# Editing a minibinder against a Vibrio STAS domain protein

The target is a STAS domain-containing protein from Vibrio.

Target sequence: MDIKVYLLPQELTIYEVNEVHQDLLDLIETNELIQLDASQVEELDTAGFQLLIWFSKYSQEVNSIPPLCRSGHVVLEYVRTLNVQNQRLLIGQESVSSAYEY

Starting binder sequence: MEELYRALRESIREQPRPTRRKVTLPRNGGKIGRRRARLLLSRHVLSYLEEQGIPVEDYAIRLDVEPDKNGNWVITLIVGPLAQ

In silico complex, binder last:
């Protein structure tokens, strides 16, 4: 079963989250395995990060796959800053160690 | 920070009606820029919601942070319904 990659927009903020959320719900309803590509994200706010938390919980509970195939520097900064639990939900513990050594 | 948390609680009580509120906080240390301050404030807000048992996935939250000329942060807190 192929993983569908959803490319997140450059701005993932309170102004974008409802559209992205609906897109992801539509993909979920088709039983696709989904990973997010956050490599192009340049603007993120708390609402955008909340969407990522929501999807991370879904991805881990339903599919047991990492929610992100690419994290990007903005998302990683939010993950690092907000706490260890959120970090584990978004990118998995093994990904964290390889991405942030030194 | 209590002022920001009070604004957040009031905004949540008004849901699903979107709100926009401003709060002024003193800058911590003077060494961090607005981008870092915005990140740290987002952490505090989300941690606060978790401590209060409020589901963070129910609310879309945005914090905009601007300095003023008196050395304070002016924070614009925007709260609305998430995916409604």
């Amino acid at each position: 079963m192929d993983i569908k990659v959803y490319l997140l927009p450059q701005e993932l903020t309170i102004y974008e989250v409802n559209e992205v959320h609906q897109d992801l719900l539509d993909l979920i309803e088709t039983n696709e395995l989904i990973q997010l590509d956050a490599s192009q994200v340049e603007e993120l706010d708390t609402a955008g990060f909340q969407l990522l938390i929501w999807f991370s919980k879904y991805s881990q509970e339903v599919n047991s796959i990492p929610p992100l195939c690419r994290s990007g520097h903005v998302v990683l900064e939010y993950v690092r800053t907000l706490n260890v639990q959120n970090q584990r939900l978004l990118i998995g513990q093994e990904s964290v160690s390889s991405a942030y050594e030194y | 920070m209590e002022e920001l948390y009070r604004a957040l609680r009031e905004s949540i009580r008004e849901q699903p009606r979107p709100t926009r509120r401003k709060v002024t906080l003193p800058r911590n240390g003077g060494k961090i820029g607005r981008r870092r301050a915005r990140l740290l404030l987002s952490r505090h807000v989300l941690s606060y919601l978790e401590e209060q048992g409020i589901p963070v996935e129910d609310y879309a939250i945005r914090l905009d942070v601007e300095p003023d000329k008196n050395g304070n942060w002016v924070i614009t807190l925007i709260v609305g319904p998430l995916a409604q």

All structures and binding outcomes here are computational predictions, and none has been measured experimentally.

## Round 1: serine 42 to glycine, leucine 49 to methionine

In the binder's second helix, Ser42 hydrogen-bonds to target Thr46, while Leu49 has no stable contact.

The pair is predicted to strengthen binding, and this design becomes the parent. Gly42 only grazes target Thr46, and Met49 brushes target Gln50. The hydrogen bond appears dispensable. Glycine may let the helix sit closer, though either edit could be responsible.

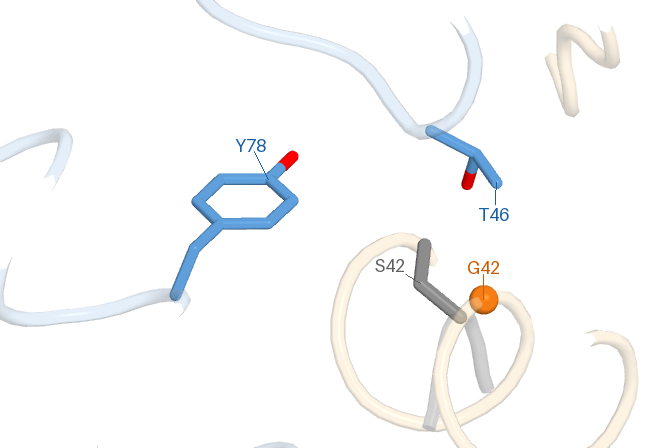
Serine 42 to glycine near target Thr46 and Tyr78, with the old side chain gray, the new one orange and target residues blue. The close-ups each come from a single predicted structure, whose polar contacts are dashed; some don't hold up in repeat predictions, and the text doesn't count them.

## Round 2: threonine 24 to isoleucine, glutamate 51 to serine

Neither binder Thr24, in the first strand, nor Glu51, in the second helix, holds a contact with the target.

The modelled interface improves, and both edits join the parent. The new residues make no lasting contact either, but binder Pro81 and Leu82 gain backbone hydrogen bonds to target Asn18, and that leucine now meets target His21. The effect is presumably indirect, perhaps through isoleucine's preference for strands.

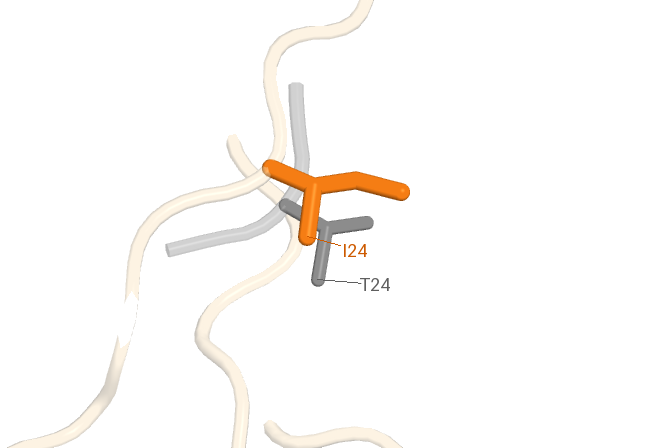
Threonine 24 to isoleucine, with no target residue close enough to draw.

## Round 3: glutamate 50 to glutamine, glutamate 57 to proline

Binder Glu50, in the second helix, skims target Asn86. Glu57, in the following loop, lies against target Trp54 and forms a salt bridge with target Lys57.

Predicted binding is sharply reduced, so the parent stays. Gln50 reaches target Tyr102, and the Pro57 backbone hydrogen-bonds to target Gln50, but binder Val56, Ile61 and Ile78 each lose a packing contact. Removing the charge pair and stiffening the loop are plausible causes.

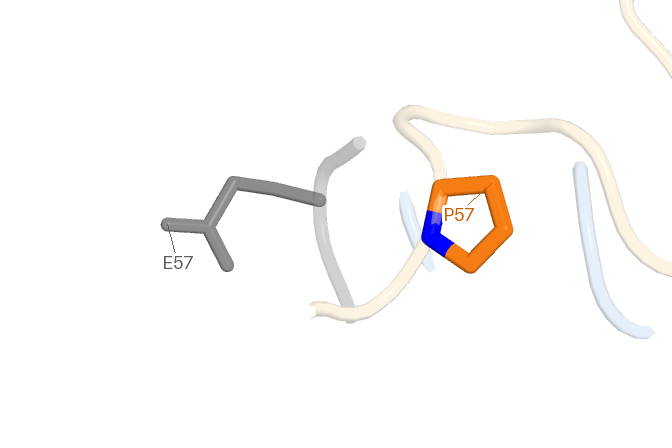
Glutamate 57 to proline, with the old binder laid onto the new pose and no target residue close enough to draw.

## Round 4: arginine 35 to asparagine, leucine 46 to tyrosine

Both positions are in the binder's second helix. Arg35 pairs with target Glu77, and Leu46 nestles against target Thr46, Phe49 and Gln50.

These edits are computed to be highly unfavorable and are dropped. The binder can no longer be placed reliably, so there are no new contacts to read. Asparagine cannot make the salt bridge, and tyrosine may fit poorly in the leucine's space.

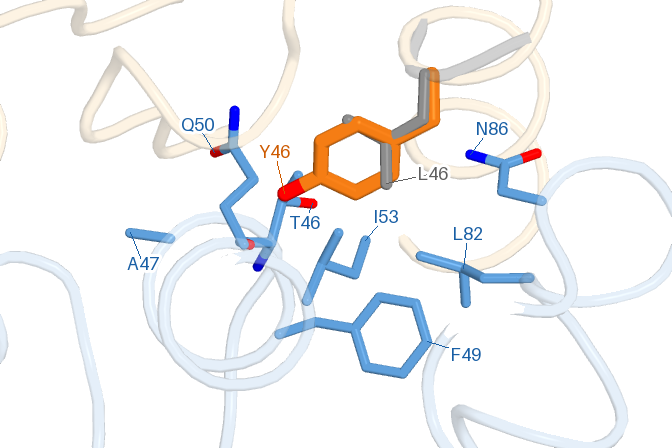
Leucine 46 to tyrosine, laid onto the parent's pose near target Thr46, Phe49 and Gln50.

## Round 5: arginine 43 to tyrosine, isoleucine 78 to valine

Binder Arg43, in the second helix, rests on target Leu82. Ile78, in the third strand, touches target Ile14.

The modelled interface deteriorates badly, leaving the parent in place. The variant's position is uncertain. Valine may fall short of target Ile14, and a rigid ring may substitute poorly for arginine's flexible chain.

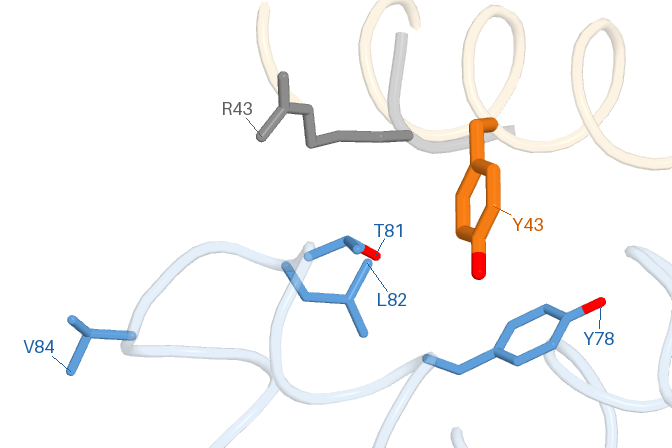
Arginine 43 to tyrosine beside target Tyr78, Thr81, Leu82 and Val84.

## Round 6: leucine 46 to histidine, arginine 62 to asparagine

Binder Leu46 covers target Thr46, Phe49 and Gln50. Arg62, in the second strand, lies along target Ile14 and Tyr15 and forms a salt bridge with target Asp45.

The combination is predicted to be strongly deleterious and is discarded. No dependable binding mode emerges. Histidine, like tyrosine, puts a ring with polar atoms into a largely nonpolar contact, while asparagine probably lacks the reach and charge needed at 62.

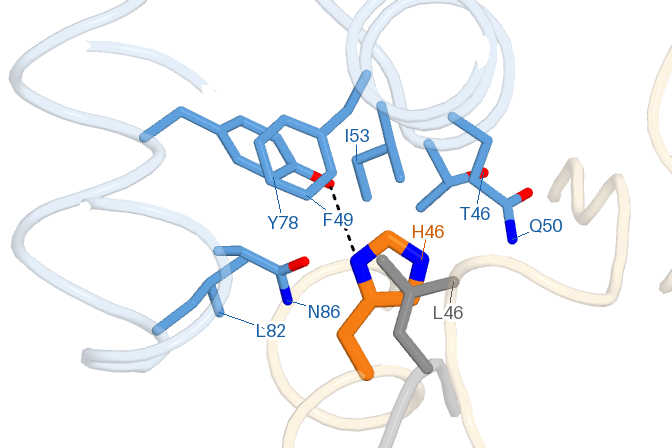
Leucine 46 to histidine among target Thr46, Phe49, Gln50 and Ile53.

## Round 7: glycine 42 to serine, leucine 82 to alanine

Binder Gly42 lightly contacts target Thr46 and Leu82. The binder's own Leu82, in its terminal loop, sits among target Val17, His21, Leu51 and Trp54, with its backbone bonded to target Asn18.

Predicted binding falls steeply, and neither edit is kept. The docking becomes unreliable. Since the starting design docks with serine at 42, I suspect alanine more, as it would leave the hydrophobic pocket mostly empty.

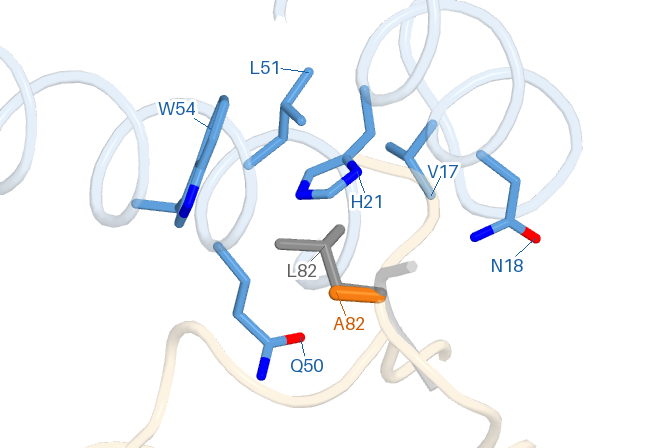
Leucine 82 to alanine, laid onto the parent's pose near target Val17, His21, Leu51 and Trp54.

## Round 8: leucine 39 to valine, valine 56 to isoleucine

Binder Leu39, in the second helix, leans on target Glu77 and Tyr78. In the loop, Val56 touches target Ile53 and hydrogen-bonds through its backbone to target Gln50.

Together the edits are predicted to weaken binding greatly, so the parent stands. No trustworthy placement results. Valine is shorter than leucine and less suited to a helix, while isoleucine could crowd the loop.

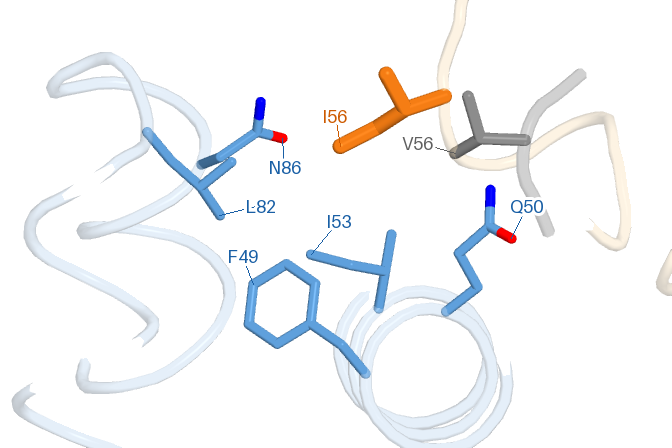
Valine 56 to isoleucine near target Phe49, Gln50 and Ile53.

## Round 9: leucine 41 to isoleucine, serine 47 to asparagine

Binder Leu41 and Ser47, both in the second helix, make no persistent target contact.

The modelled interface deteriorates severely, and the edits are set aside. Ile41 stays clear of the target and Asn47 grazes target Asn83, while binder Leu82 loses target His21, Leu51 and Trp54. The local contacts do not explain that distant loss.

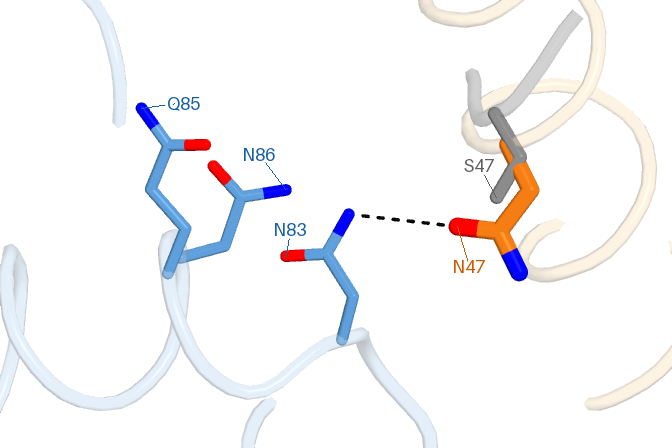
Serine 47 to asparagine near target Asn83, Gln85 and Asn86.

## Round 10: arginine 62 to methionine, leucine 82 to arginine

Binder Arg62 spans target Ile14, Tyr15 and Asp45, and binder Leu82 fills the pocket by target Val17, His21, Leu51 and Trp54.

This pairing is computed to be very unfavorable and is not retained. The prediction settles on no clear arrangement. Methionine, like asparagine, forfeits the salt bridge, and arginine would bring a charge into a greasy pocket, so either could do the damage.

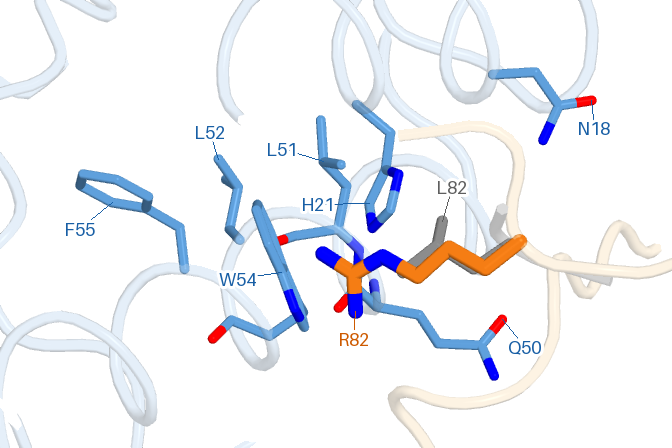
Leucine 82 to arginine, laid onto the parent's pose near target His21, Leu51 and Trp54.

## Round 11: leucine 40 to isoleucine, isoleucine 61 to valine

Binder Leu40, in the second helix, just reaches target Thr81. Ile61, in the second strand, contacts target Thr46 and Gln50, and its backbone hydrogen-bonds to target Ala47 and Gln50.

Predicted binding is much reduced, and the parent remains. Ile40 makes no firm contact. Val61 keeps both hydrogen bonds but loses target Thr46. Binder Leu82 picks up target Gln50 and leaves His21, and both it and binder Pro81 release target Asn18. Small shape changes may be enough to unseat the binder's tail.

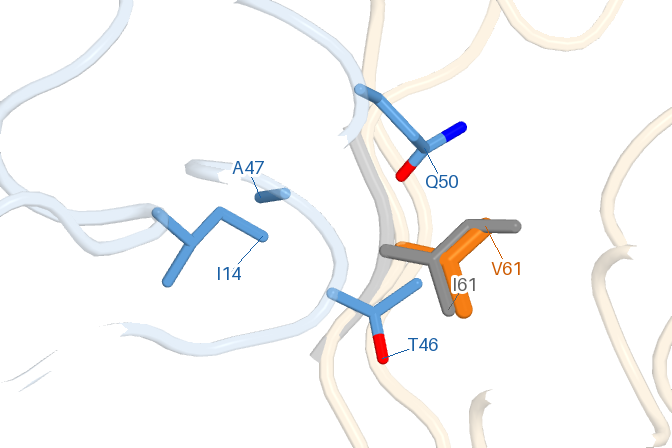
Isoleucine 61 to valine beside target Ile14, Thr46, Ala47 and Gln50.

## Round 12: glutamate 50 to alanine, leucine 82 to tyrosine

Binder Glu50 brushes target Asn86, and binder Leu82 occupies the pocket lined by target Val17, His21, Leu51 and Trp54.

The edits are predicted to be highly deleterious and go no further. The complex is too uncertain to inspect. Tyrosine may be too large, which with alanine and arginine suggests a pocket selective for both size and hydrophobicity, although none was tried alone.

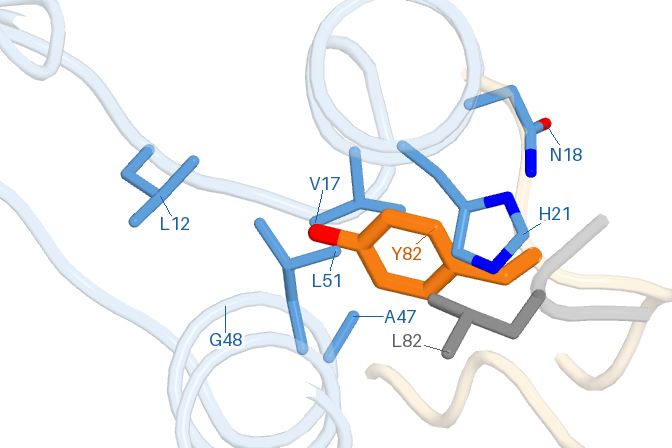
Leucine 82 to tyrosine, laid onto the parent's pose near target Val17, Asn18, His21 and Leu51.

## Round 13: leucine 40 to isoleucine, isoleucine 78 to valine

Binder Leu40 has a glancing contact with target Thr81, and binder Ile78 meets target Ile14.

Binding is predicted to weaken drastically, so the parent carries on. The binder has no reliable orientation. Ile40 allowed docking in round 11, whereas both Val78 variants lack it, hinting that the extra methyl group at 78 matters.

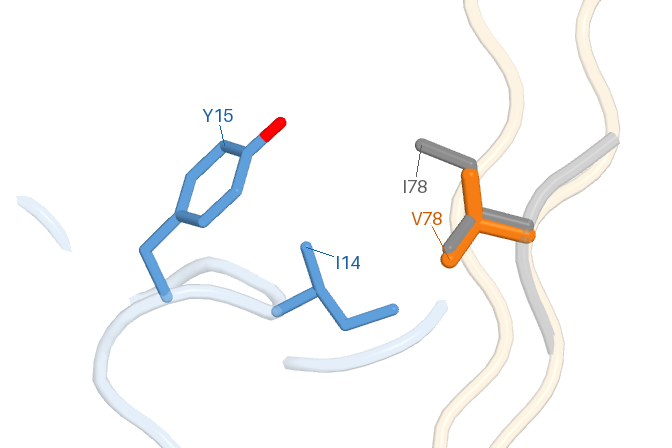
Isoleucine 78 to valine, laid onto the parent's pose near target Ile14 and Tyr15.

## Round 14: leucine 39 to asparagine, glutamate 50 to glutamine

Binder Leu39 sits against target Glu77 and Tyr78, while binder Glu50 skims target Asn86.

The result is computed to be strongly unfavorable, and both edits are dropped. Docking is again ambiguous. Glutamine at 50 still permitted a placement in round 3, so suspicion falls on 39, where asparagine, like valine, offers less nonpolar reach than leucine.

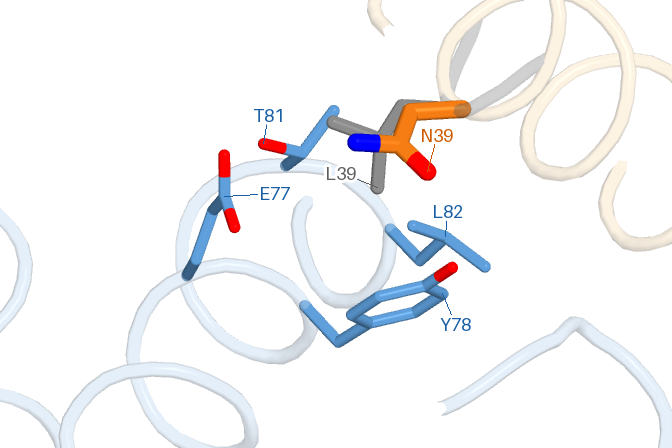
Leucine 39 to asparagine, laid onto the parent's pose near target Glu77, Tyr78 and Thr81.

## Round 15: arginine 35 to aspartate, arginine 43 to methionine

Binder Arg35 forms the salt bridge with target Glu77, and binder Arg43 lies over target Leu82.

Predicted binding is greatly reduced, and the parent is unchanged. No credible complex is obtained. Aspartate would repel target Glu77, and losing two positive charges probably suits this acidic target poorly.

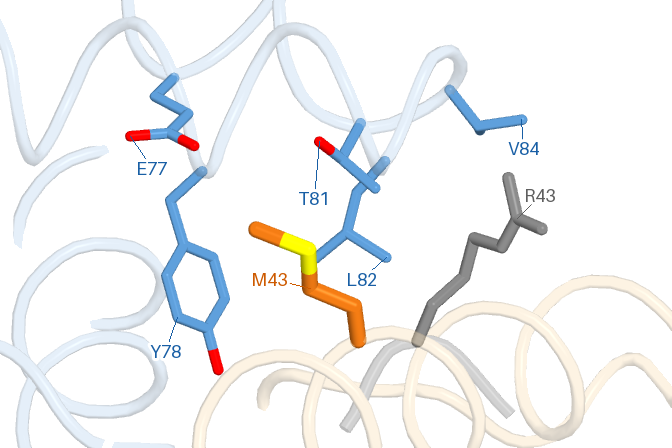
Arginine 43 to methionine near target Glu77, Tyr78, Thr81 and Leu82.

## Round 16: serine 47 to threonine, leucine 63 to phenylalanine

Binder Ser47 has no regular target partner, and Leu63, in the second strand, only grazes target Thr46.

The pair is predicted to be beneficial and gives a new parent. Thr47 brushes target Val84, and Phe63 settles against target Thr46, which binder Ile61 relinquishes. The ring plausibly covers that threonine better, though its contribution is not isolated.

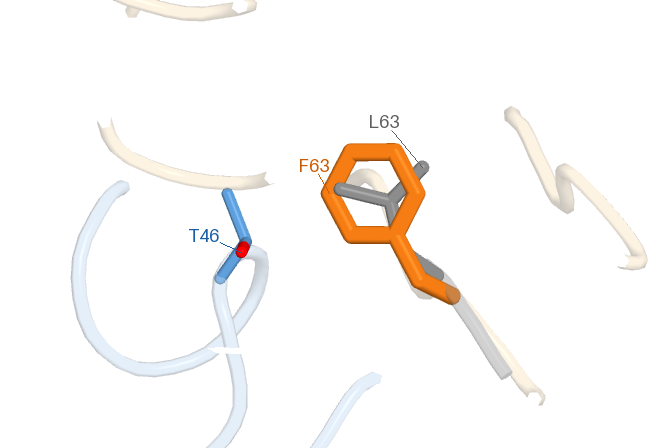
Leucine 63 to phenylalanine beside target Thr46.

## Round 17: arginine 36 to leucine, alanine 60 to leucine

Binder Arg36, in the second helix, lightly touches target Thr81. Ala60, in the second strand, fits against target Ile14 and Ala47.

The modelled interface deteriorates, and the parent is kept. Leu36 has no stable contact, while Leu60 adds target Val17. Binder Ile61 regains target Thr46 and binder Ala83 engages target Asn18, but binder Ile61, Ile78 and Leu82 lose their packing with target Gln50, Ile14 and Val17, respectively. The larger side chain at 60 seems to displace its neighbors.

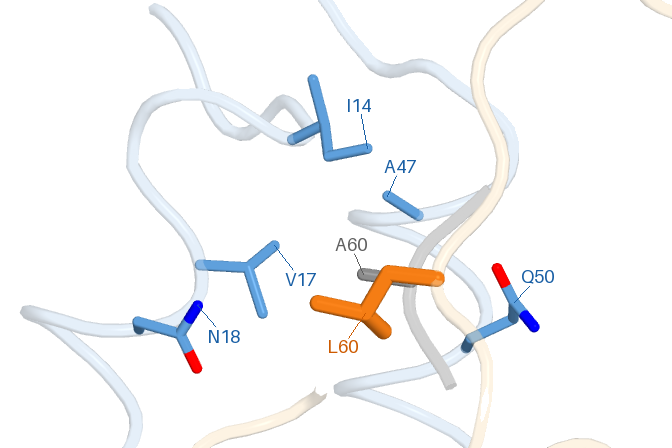
Alanine 60 to leucine among target Ile14, Val17, Asn18, Ala47 and Gln50.

## The final design

The best design comes from round 16 and carries the edits of rounds 1, 2 and 16. Its predicted binding is greatly improved over the start, and its interface is modelled with confidence.

Final sequence: MEELYRALRESIREQPRPTRRKVILPRNGGKIGRRRARLLLGRHVLTYMESQGIPVEDYAIRFDVEPDKNGNWVITLIVGPLAQ

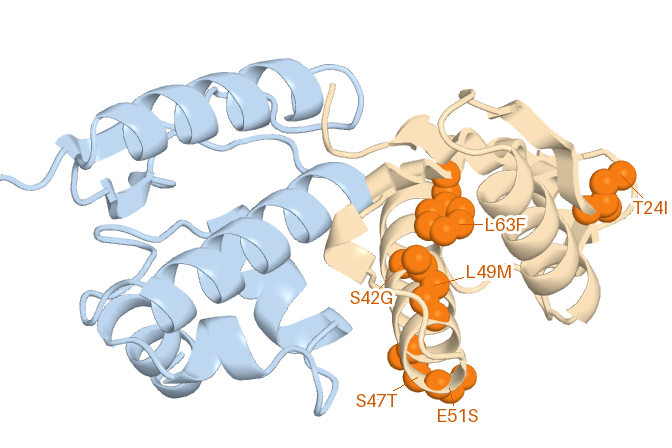
The final complex, with the target pale blue, the binder pale orange and side chains that differ from the start as orange spheres.

## What this target wants

Because every edit had a partner, preferences at single positions are inferences. The predictions favor well-fitted aliphatic side chains: binder Leu82 in the pocket of target Val17, His21, Leu51 and Trp54; binder Leu46 on target Thr46, Phe49 and Gln50; binder Leu39 on target Glu77, Tyr78 and Thr81; and binder Ile78 on target Ile14. They also favor small residues at binder positions 42 and 60, with phenylalanine at 63 over target Thr46.

Around these, binder Arg35, Arg62 and Glu57 complement target Glu77, Asp45 and Lys57, and binder Arg43 covers target Leu82. The binder's backbone hydrogen-bonds to target Gln50 from Val56, Tyr59 and Ile61, to target Ala47 from Ile61, and to target Asn18 from Pro81 and Leu82.

The predictions argue against breaking the charge pairs, shortening the aliphatic anchors, or replacing them with rings or polar groups. They favor keeping those contacts intact and exploring their margins, while checking that binder Leu82 stays seated.